We start with a 66-residue, four-helix minibinder lying against the strands and loops of its target, a Burkholderiaceae cellulose synthase sequence that may be a single domain. All the structures and binding effects here are computed, and none is measured.

Target: MATRQKLQIVGITERTGVSAKTGKPYCMRTAQCILHQEKPEGTQLVVGTILLPNEVKGAAVGEFLADFEFMQSRDGALVPTIVELHPYGSSTQKPTAKAGQGLAATA

Starting binder: DIEFLNSLSDAEFDALLEAFVDLYRKMLKGGPAALSRSELRFFEEFRFYFSQIAPEVLEEVEKEAQ

A model of the two together, with the target as the first chain:
């Protein structure tokens, strides 16, 4: 089971375009985040910007449990990269569709 | 680094991506020896980011080399 970290996304930016030399599209999504780390002396907040891989679903402003994997960056340092977001809190709460499940879904 | 990429204008980002495409083509054709030391450092640094930002671009370059 991967180590999960509490991640608050406070903003998402997106850049899209097409490579002139290949004719293929690109999409860069970045998240402005606050990572909540539990330490013996209390919760430590780390503010940063991280790439949102296109395969990561459900990214939005809100609170998540994020699964990270280490990747190498420009200095050869290991950098955590989001591989999965598990939504909780207000950003991903869906209405339930039927009676006894709460609110009906909207289309 | 992501903050550097995010700080670029659209034109600057496109120019950087196209320079990476040129280097990747050279790398696939002639191996690491085809690149200068600074070009190789640039290529290795940005390969990680562009593999996630522009996978279809990299796939097209790889396909051309086969």
């Amino acid at each position: 089971m991967a180590t999960r970290q509490k991640l608050q996304i406070v903003g998402i930016t997106e850049r899209t375009g097409v490579s002139a030399k290949t004719g293929k599209p690109y999409c860069m999504r970045t998240a402005q985040c606050i990572l909540h780390q539990e330490k013996p002396e209390g919760t430590q907040l780390v503010v940063g910007t991280i790439l949102l891989p296109n395969e990561v679903k459900g990214a939005a402003v809100g609170e998540f449990l994020a699964d990270f994997e280490f990747m190498q960056s420009r200095d050869g340092a290991l950098v955590p990269t989001i591989v999965e977001l598990h939504p909780y809190g207000s950003s991903t709460q869906k209405p339930t569709a039927k009676a006894g499940q709460g609110l009906a879904a909207t289309a | 680094d992501i903050e550097f990429l995010n700080s670029l204008s659209d034109a600057e980002f496109d120019a950087l991506l196209e320079a990476f495409v040129d280097l990747y083509r050279k790398m696939l054709k002639g191996g690491p020896a085809a690149l200068s030391r600074s070009e190789l450092r640039f290529f290795e640094e940005f390969r990680f980011y562009f593999s996630q930002i522009a996978p279809e671009v990299l796939e097209e370059v790889e396909k051309e080399a086969q």

Binder helix 1 rests on target Met28, Thr30, Thr49 and Leu51. Helix 2 sets Phe13 against target Arg15, Tyr26 and Met28, and makes polar contacts from target Ser19 to Lys21. Helix 3 reaches from target Arg74 and Met71 to Cys27, while helix 4 lies beside target Lys24. Each variant changes the best binder so far, which we call the template.

## Variant 1

We make p.Asp14Tyr, p.Glu18Ser and p.Glu56Tyr, and predicted binding is far weaker. In the template, Asp14 hydrogen-bonds to target Tyr26, Glu18 bonds to target Ser19 and the adjoining loop backbone, and Glu56 touches target Lys24 and Pro25. The variant cannot be placed reliably, so we can only suspect that losing those hydrogen bonds matters.

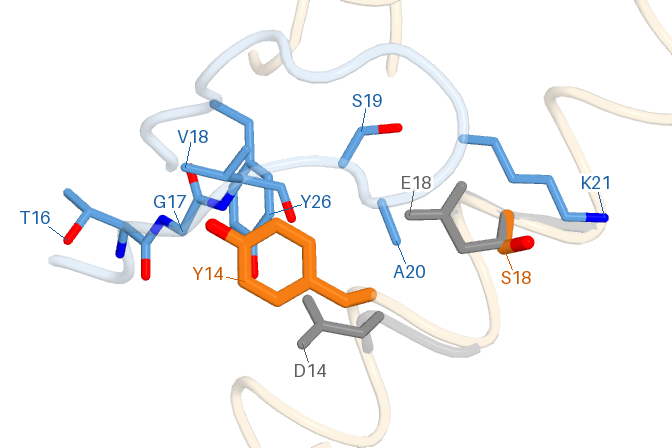
Replacements p.Asp14Tyr and p.Glu18Ser are overlaid on the template's pose, with old side chains gray, new ones orange, and target residues including Ser19 and Tyr26 blue. Dashes in these pictures mark polar contacts in a single prediction; some don't hold up in repeat predictions, and the text doesn't count them.

## Variant 2

With p.Asp1Gly, p.Asp14Glu and p.Phe48Ile, predicted binding is about the same. Gly1 makes no stable contact, and Glu14, still a carboxylate, keeps the hydrogen bond to target Tyr26. Binder position 48 trades target Met71 for Ser73 and Val79, perhaps an even exchange of packing.

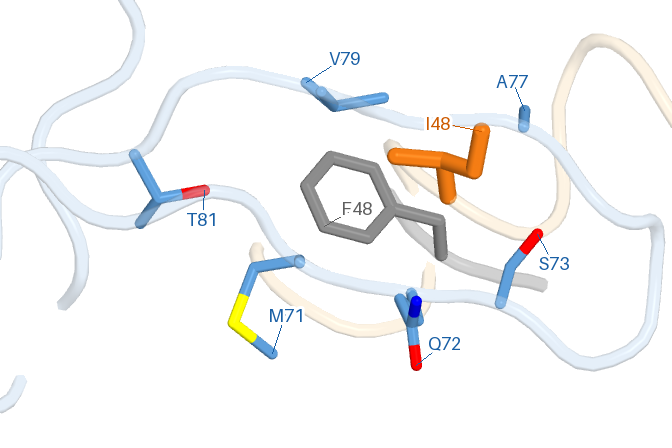
Here p.Phe48Ile appears with target Met71, Ser73 and Val79.

## Variant 3

For p.Asp1Met with p.Ile53Phe, the predicted effect is neutral. Met1 finds no lasting partner. Phe53 loses target Tyr26 but keeps the backbone bond to target Cys27 and the packing against Met28 and Leu51, adding a backbone bond to target Asn54. This hydrophobic patch seems to accept a ring.

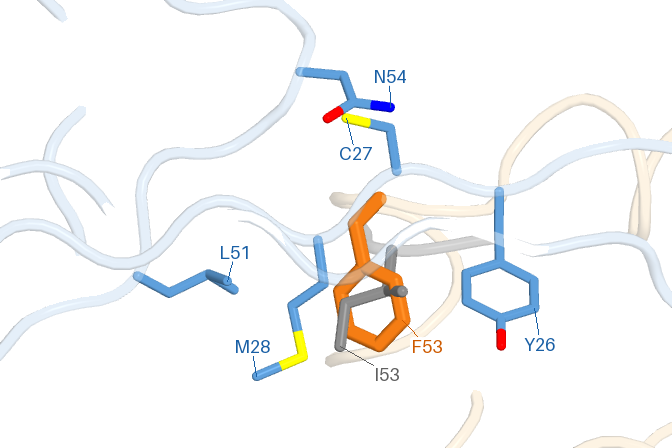
Target Tyr26, Met28, Leu51 and Asn54 are drawn around p.Ile53Phe.

## Variant 4

The pair p.Gln52Tyr and p.Glu56Phe leaves predicted binding essentially unchanged. Tyr52 keeps target Leu51 and adds target Pro53 and Thr81, while Phe56 only grazes the target residues that glutamate lay against. The two changes may offset each other, or neither may matter much.

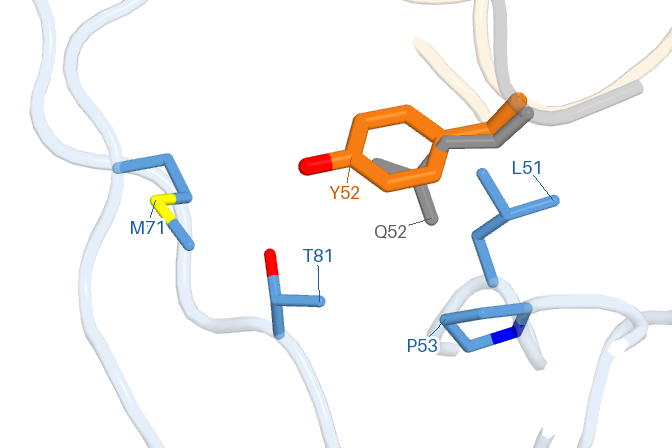
We see p.Gln52Tyr beside target Leu51, Pro53 and Thr81.

## Variant 5

Together, p.Asp10Glu and p.Glu56Asp have a neutral predicted effect. Binder position 10 loses its salt bridge to target Arg15, and the shorter Asp56 keeps target Lys24 but not Pro25. That salt bridge therefore looks dispensable here.

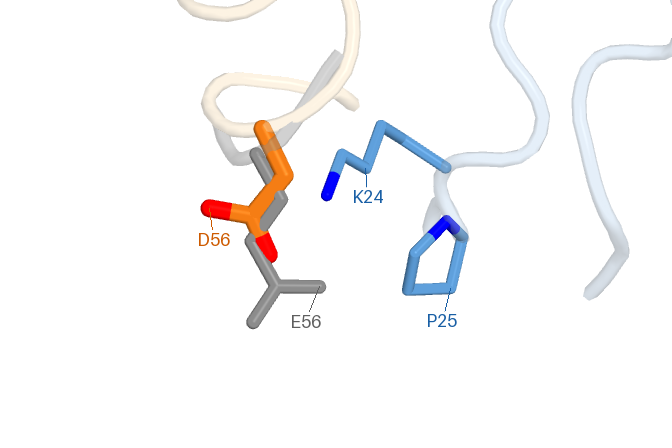
Target Lys24 and Pro25 accompany p.Glu56Asp.

## Variant 6

Combining p.Phe13Tyr and p.Ile53Val is predicted to diminish binding sharply. Both original side chains press against target Tyr26 and Met28. An added hydroxyl and a shortened hydrocarbon could disturb this shared patch, but no dependable bound structure emerges to confirm it.

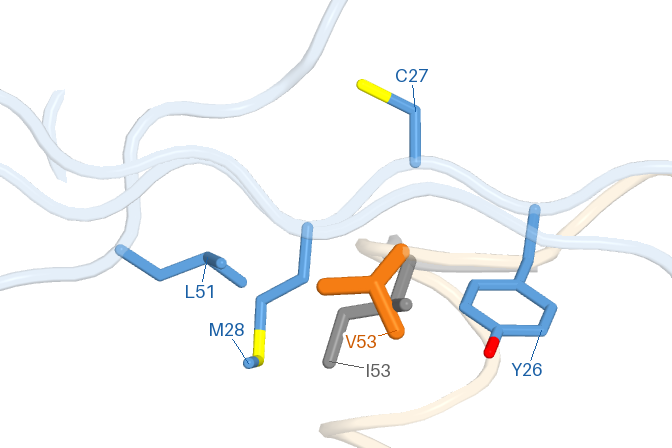
Laid onto the template's pose, p.Ile53Val appears with target Tyr26, Met28 and Leu51.

## Variant 7

Next come p.Glu56Gln and p.Glu60Pro, and predicted binding holds level. Gln56 now only brushes target Lys24 and Pro25, while Pro60 keeps target Lys24 and loses Thr22. Proline usually disrupts helices, so its tolerance suggests that this end of the binder contributes little.

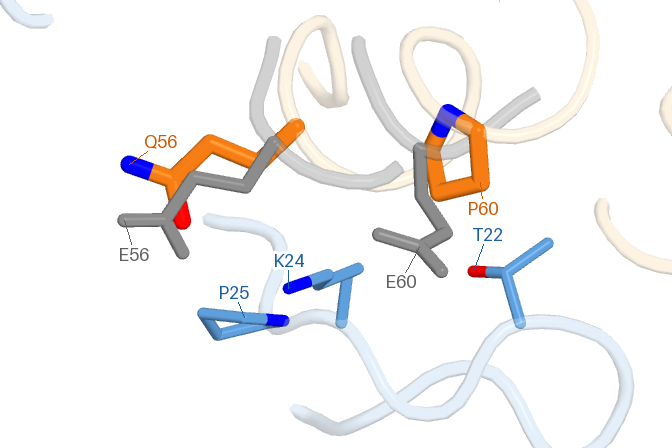
Replacements p.Glu60Pro and p.Glu56Gln are shown with target Thr22, Lys24 and Pro25.

## Variant 8

With p.Glu3Gln, p.Phe13Val and p.Glu45Lys, the predicted effect is negative. Val13 retains target Tyr26 but loses Arg15 and Met28. Binder position 3 gives up a faint contact with target Thr49, and position 45 leaves target Arg74. The missing ring is a plausible cause, though it is not tested alone.

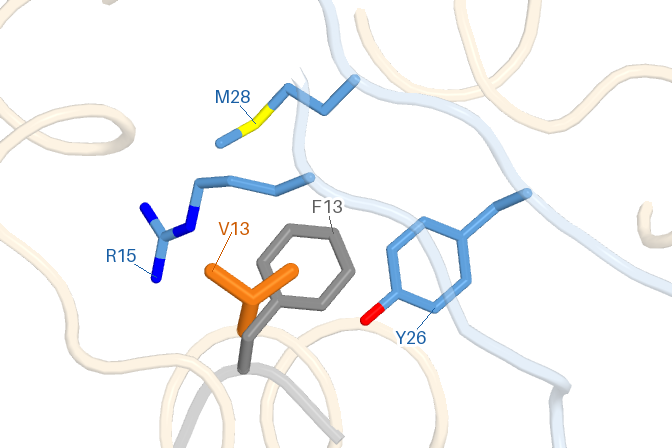
Here p.Phe13Val is drawn with target Arg15, Tyr26 and Met28.

## Variant 9

The pair p.Asp1Ser and p.Arg47Phe is predicted to boost binding. Ser1 has no stable contact. Arg47 had none either, but Phe47 lies against target Arg74, and binder Phe43 joins it. An aromatic face probably suits that arginine better than another positive charge does. This variant becomes the template.

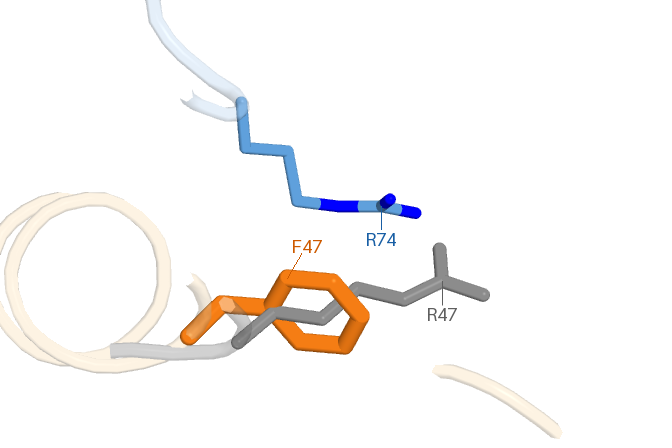
Target Arg74 is shown beside p.Arg47Phe.

## Variant 10

We add p.Ile2Leu, p.Glu45Arg and p.Glu56Ala, and predicted binding is stronger. Leu2 keeps target Thr30, Thr49 and Leu51 and also reaches Ile50, so its different branching may fit the strand better. Binder position 45 has no lasting contact before or after, and position 56 shifts from target Pro25 to Lys24. All three replacements carry forward.

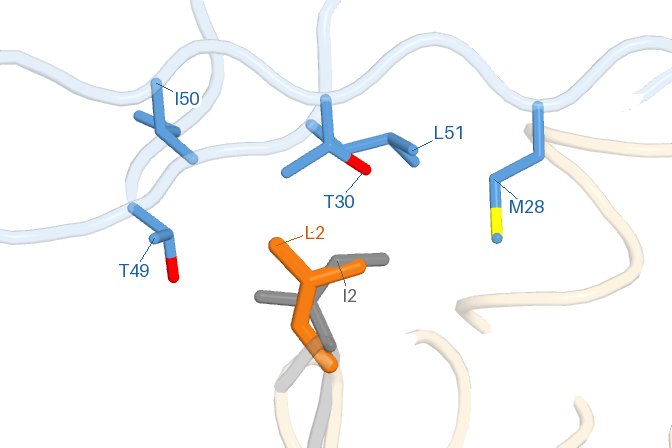
We see p.Ile2Leu with target Thr30, Thr49, Ile50 and Leu51.

## Variant 11

For p.Asn6Arg with p.Phe48Leu, the predicted effect is positive. Arg6 loses asparagine's hydrogen bond to target Thr30 but stretches across both Thr30 and Thr49. Leu48 touches target Met71, Ser73 and Val79, as Phe48 does in the current template, and binder Gln52 gains a backbone bond with target Asn54. Longer reach or a resettled helix 3 could be responsible. Both replacements join the template.

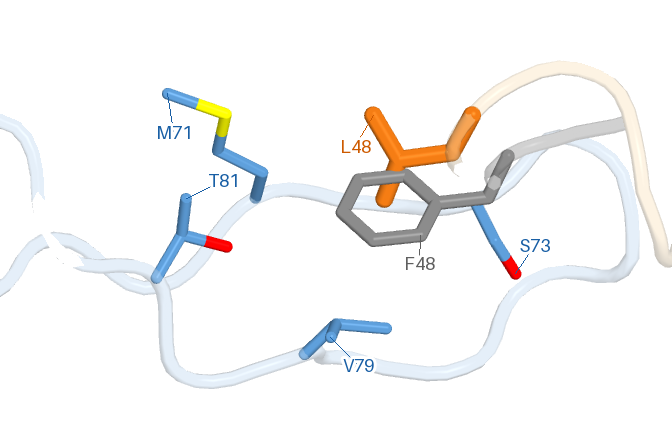
Target Met71, Ser73 and Val79 are drawn around p.Phe48Leu.

## Variant 12

Introducing p.Leu2Trp and p.Ala56Gly leaves predicted binding about level. Trp2 spreads beyond target Ile50 and Leu51 to Met28, Thr30 and Thr49, while binder position 56 stays marginal. Binder Phe13 loses target Met28, however, which may cancel the gain. We keep the template.

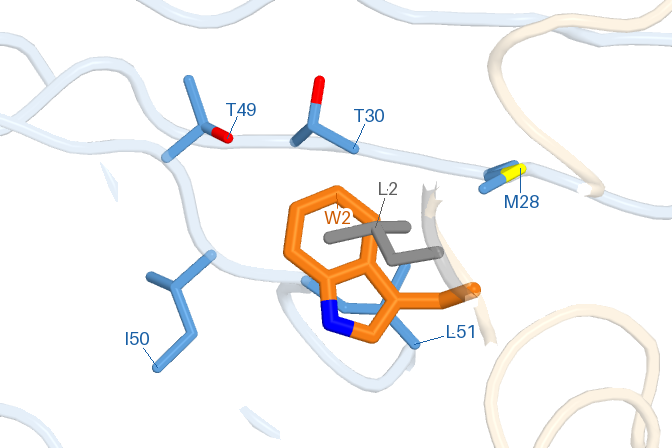
Here p.Leu2Trp appears with target Met28, Thr30, Ile50 and Leu51.

## Variant 13

Together, p.Glu3Arg, p.Glu44Ser and p.Leu48Val are predicted to diminish binding. Arg3 lacks glutamate's hydrogen bond to target Thr49, Ser44 keeps target Arg74 but loses Asp75, and the shorter Val48 scarcely reaches leucine's patch. Binder Phe47 also leaves target Arg74. Any of these losses could contribute.

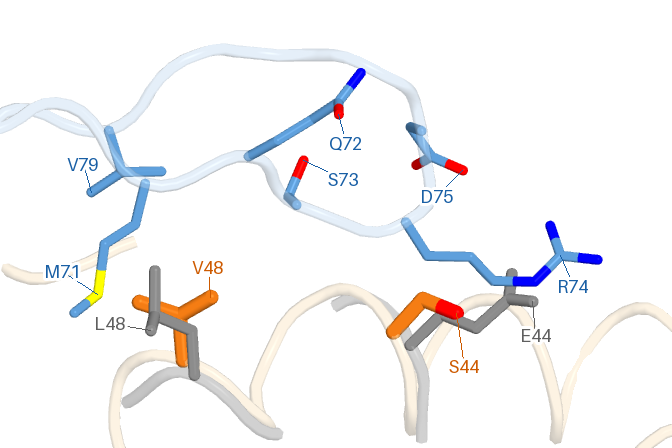
Replacements p.Leu48Val and p.Glu44Ser appear with target Met71, Arg74, Asp75 and Val79.

## Variant 14

With p.Arg6Lys and p.Leu48Arg, predicted binding is weaker. Lys6 keeps target Thr30 but loses Thr49, and of leucine's partners Arg48 keeps only target Val79. A charged group probably fits that largely hydrophobic patch poorly, although lysine may share the cost.

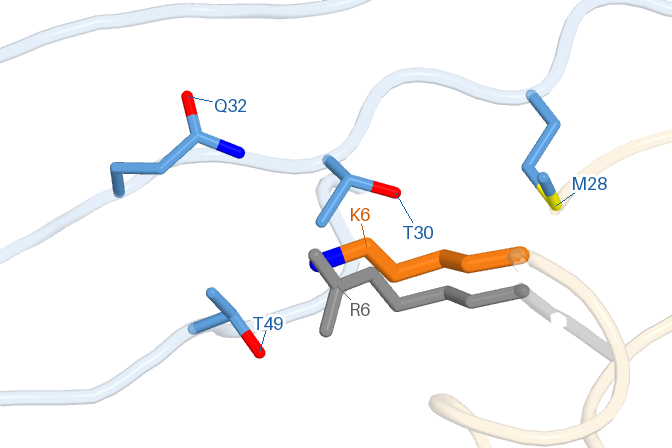
Target Thr30 and Thr49 are shown near p.Arg6Lys.

## Variant 15

For p.Leu17Tyr, p.Arg25Asp and p.Glu44Gln, the predicted effect is strongly negative. Gln44 preserves glutamate's contacts, and Tyr17 keeps target Tyr26 while adding Ser19. Asp25 loses arginine's hydrogen bond to the backbone of target Lys21, and helix 2 loses packing with target Ala20 and Thr22. Variant 7 lost that same bond harmlessly, so the contacts don't fully explain so large a drop.

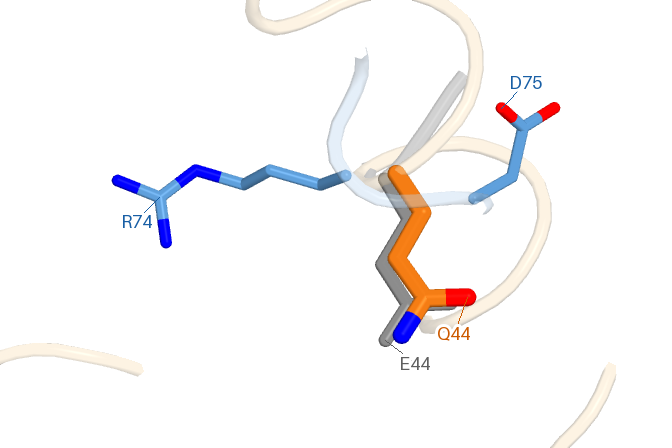
We see p.Glu44Gln beside target Arg74 and Asp75.

## Variant 16

Making p.Asp10Gly and p.Glu44Trp is predicted to diminish binding. Gly10 loses the salt bridge to target Arg15, a loss tolerated in variant 5. Trp44 keeps target Arg74 but drops Asp75, and binder Phe43 and Phe47 both leave that arginine. The bulky indole may displace them, or glycine may loosen helix 2.

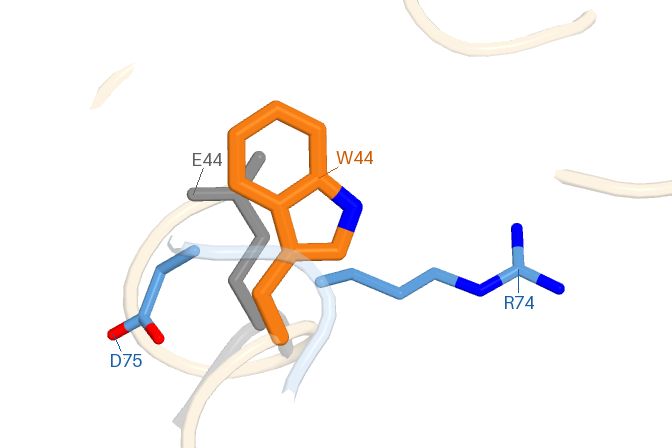
Target Arg74 and Asp75 accompany p.Glu44Trp.

## Variant 17

With p.Leu5Met, p.Asp10Ile and p.Ile53Gln, predicted binding is far weaker. In the template, Leu5 and Ile53 cover target Met28, Ile53 also meets target Leu51, and Asp10 pairs with target Arg15. A polar amide may be unwelcome on that hydrophobic patch, but the variant's placement is too uncertain to tell.

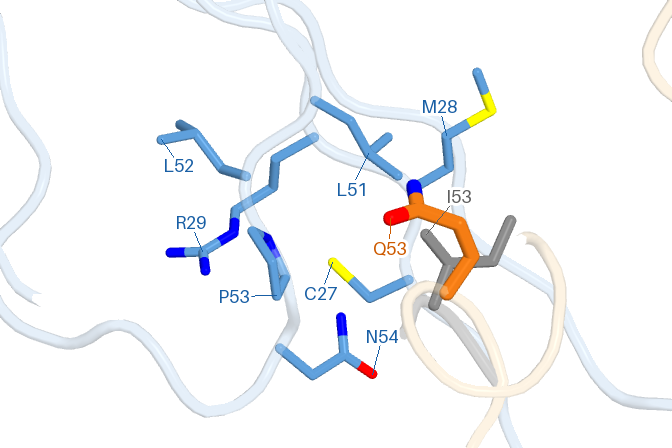
Overlaid on the template's pose, p.Ile53Gln appears with target Cys27, Met28 and Leu51.

## The resulting design

The best design is variant 11, whose predicted binding is far stronger than the starting binder's. It carries p.Asp1Ser, p.Ile2Leu, p.Asn6Arg, p.Glu45Arg, p.Arg47Phe, p.Phe48Leu and p.Glu56Ala.

Final binder: SLEFLRSLSDAEFDALLEAFVDLYRKMLKGGPAALSRSELRFFERFFLYFSQIAPAVLEEVEKEAQ

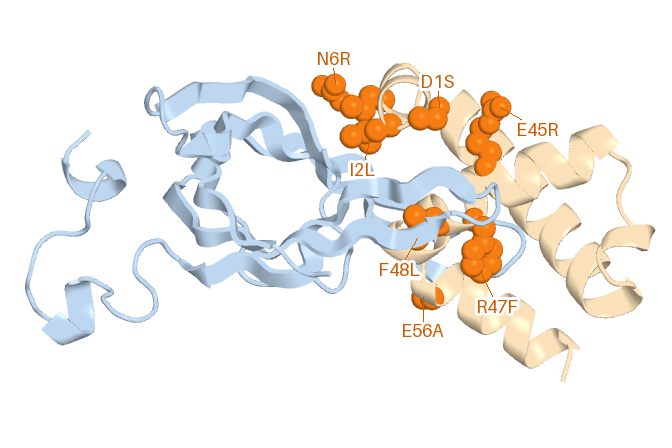
The final complex shows the target in pale blue and the binder in pale orange, with side chains changed from the start as orange spheres.

So what does this target want? Every variant combines replacements, so our answers are inferences. The predictions favor substantial hydrophobic side chains over target Met28 and its neighbors: phenylalanine at binder position 13, and isoleucine or phenylalanine at 53. They favor binder Leu2 and Arg6 along the strands bearing target Thr30 and Leu51, Phe47 against target Arg74, and Leu48 against target Met71 and Val79. They also favor keeping a carboxylate at binder position 14, along with Leu17, Glu18, Arg25 and Glu44.

Binder positions 1 and 56 appear permissive. The predictions argue against shrinking binder positions 13, 48 or 53 to valine, placing a charge at 48 or a polar group at 53, and crowding the binder's aromatic rings away from target Arg74.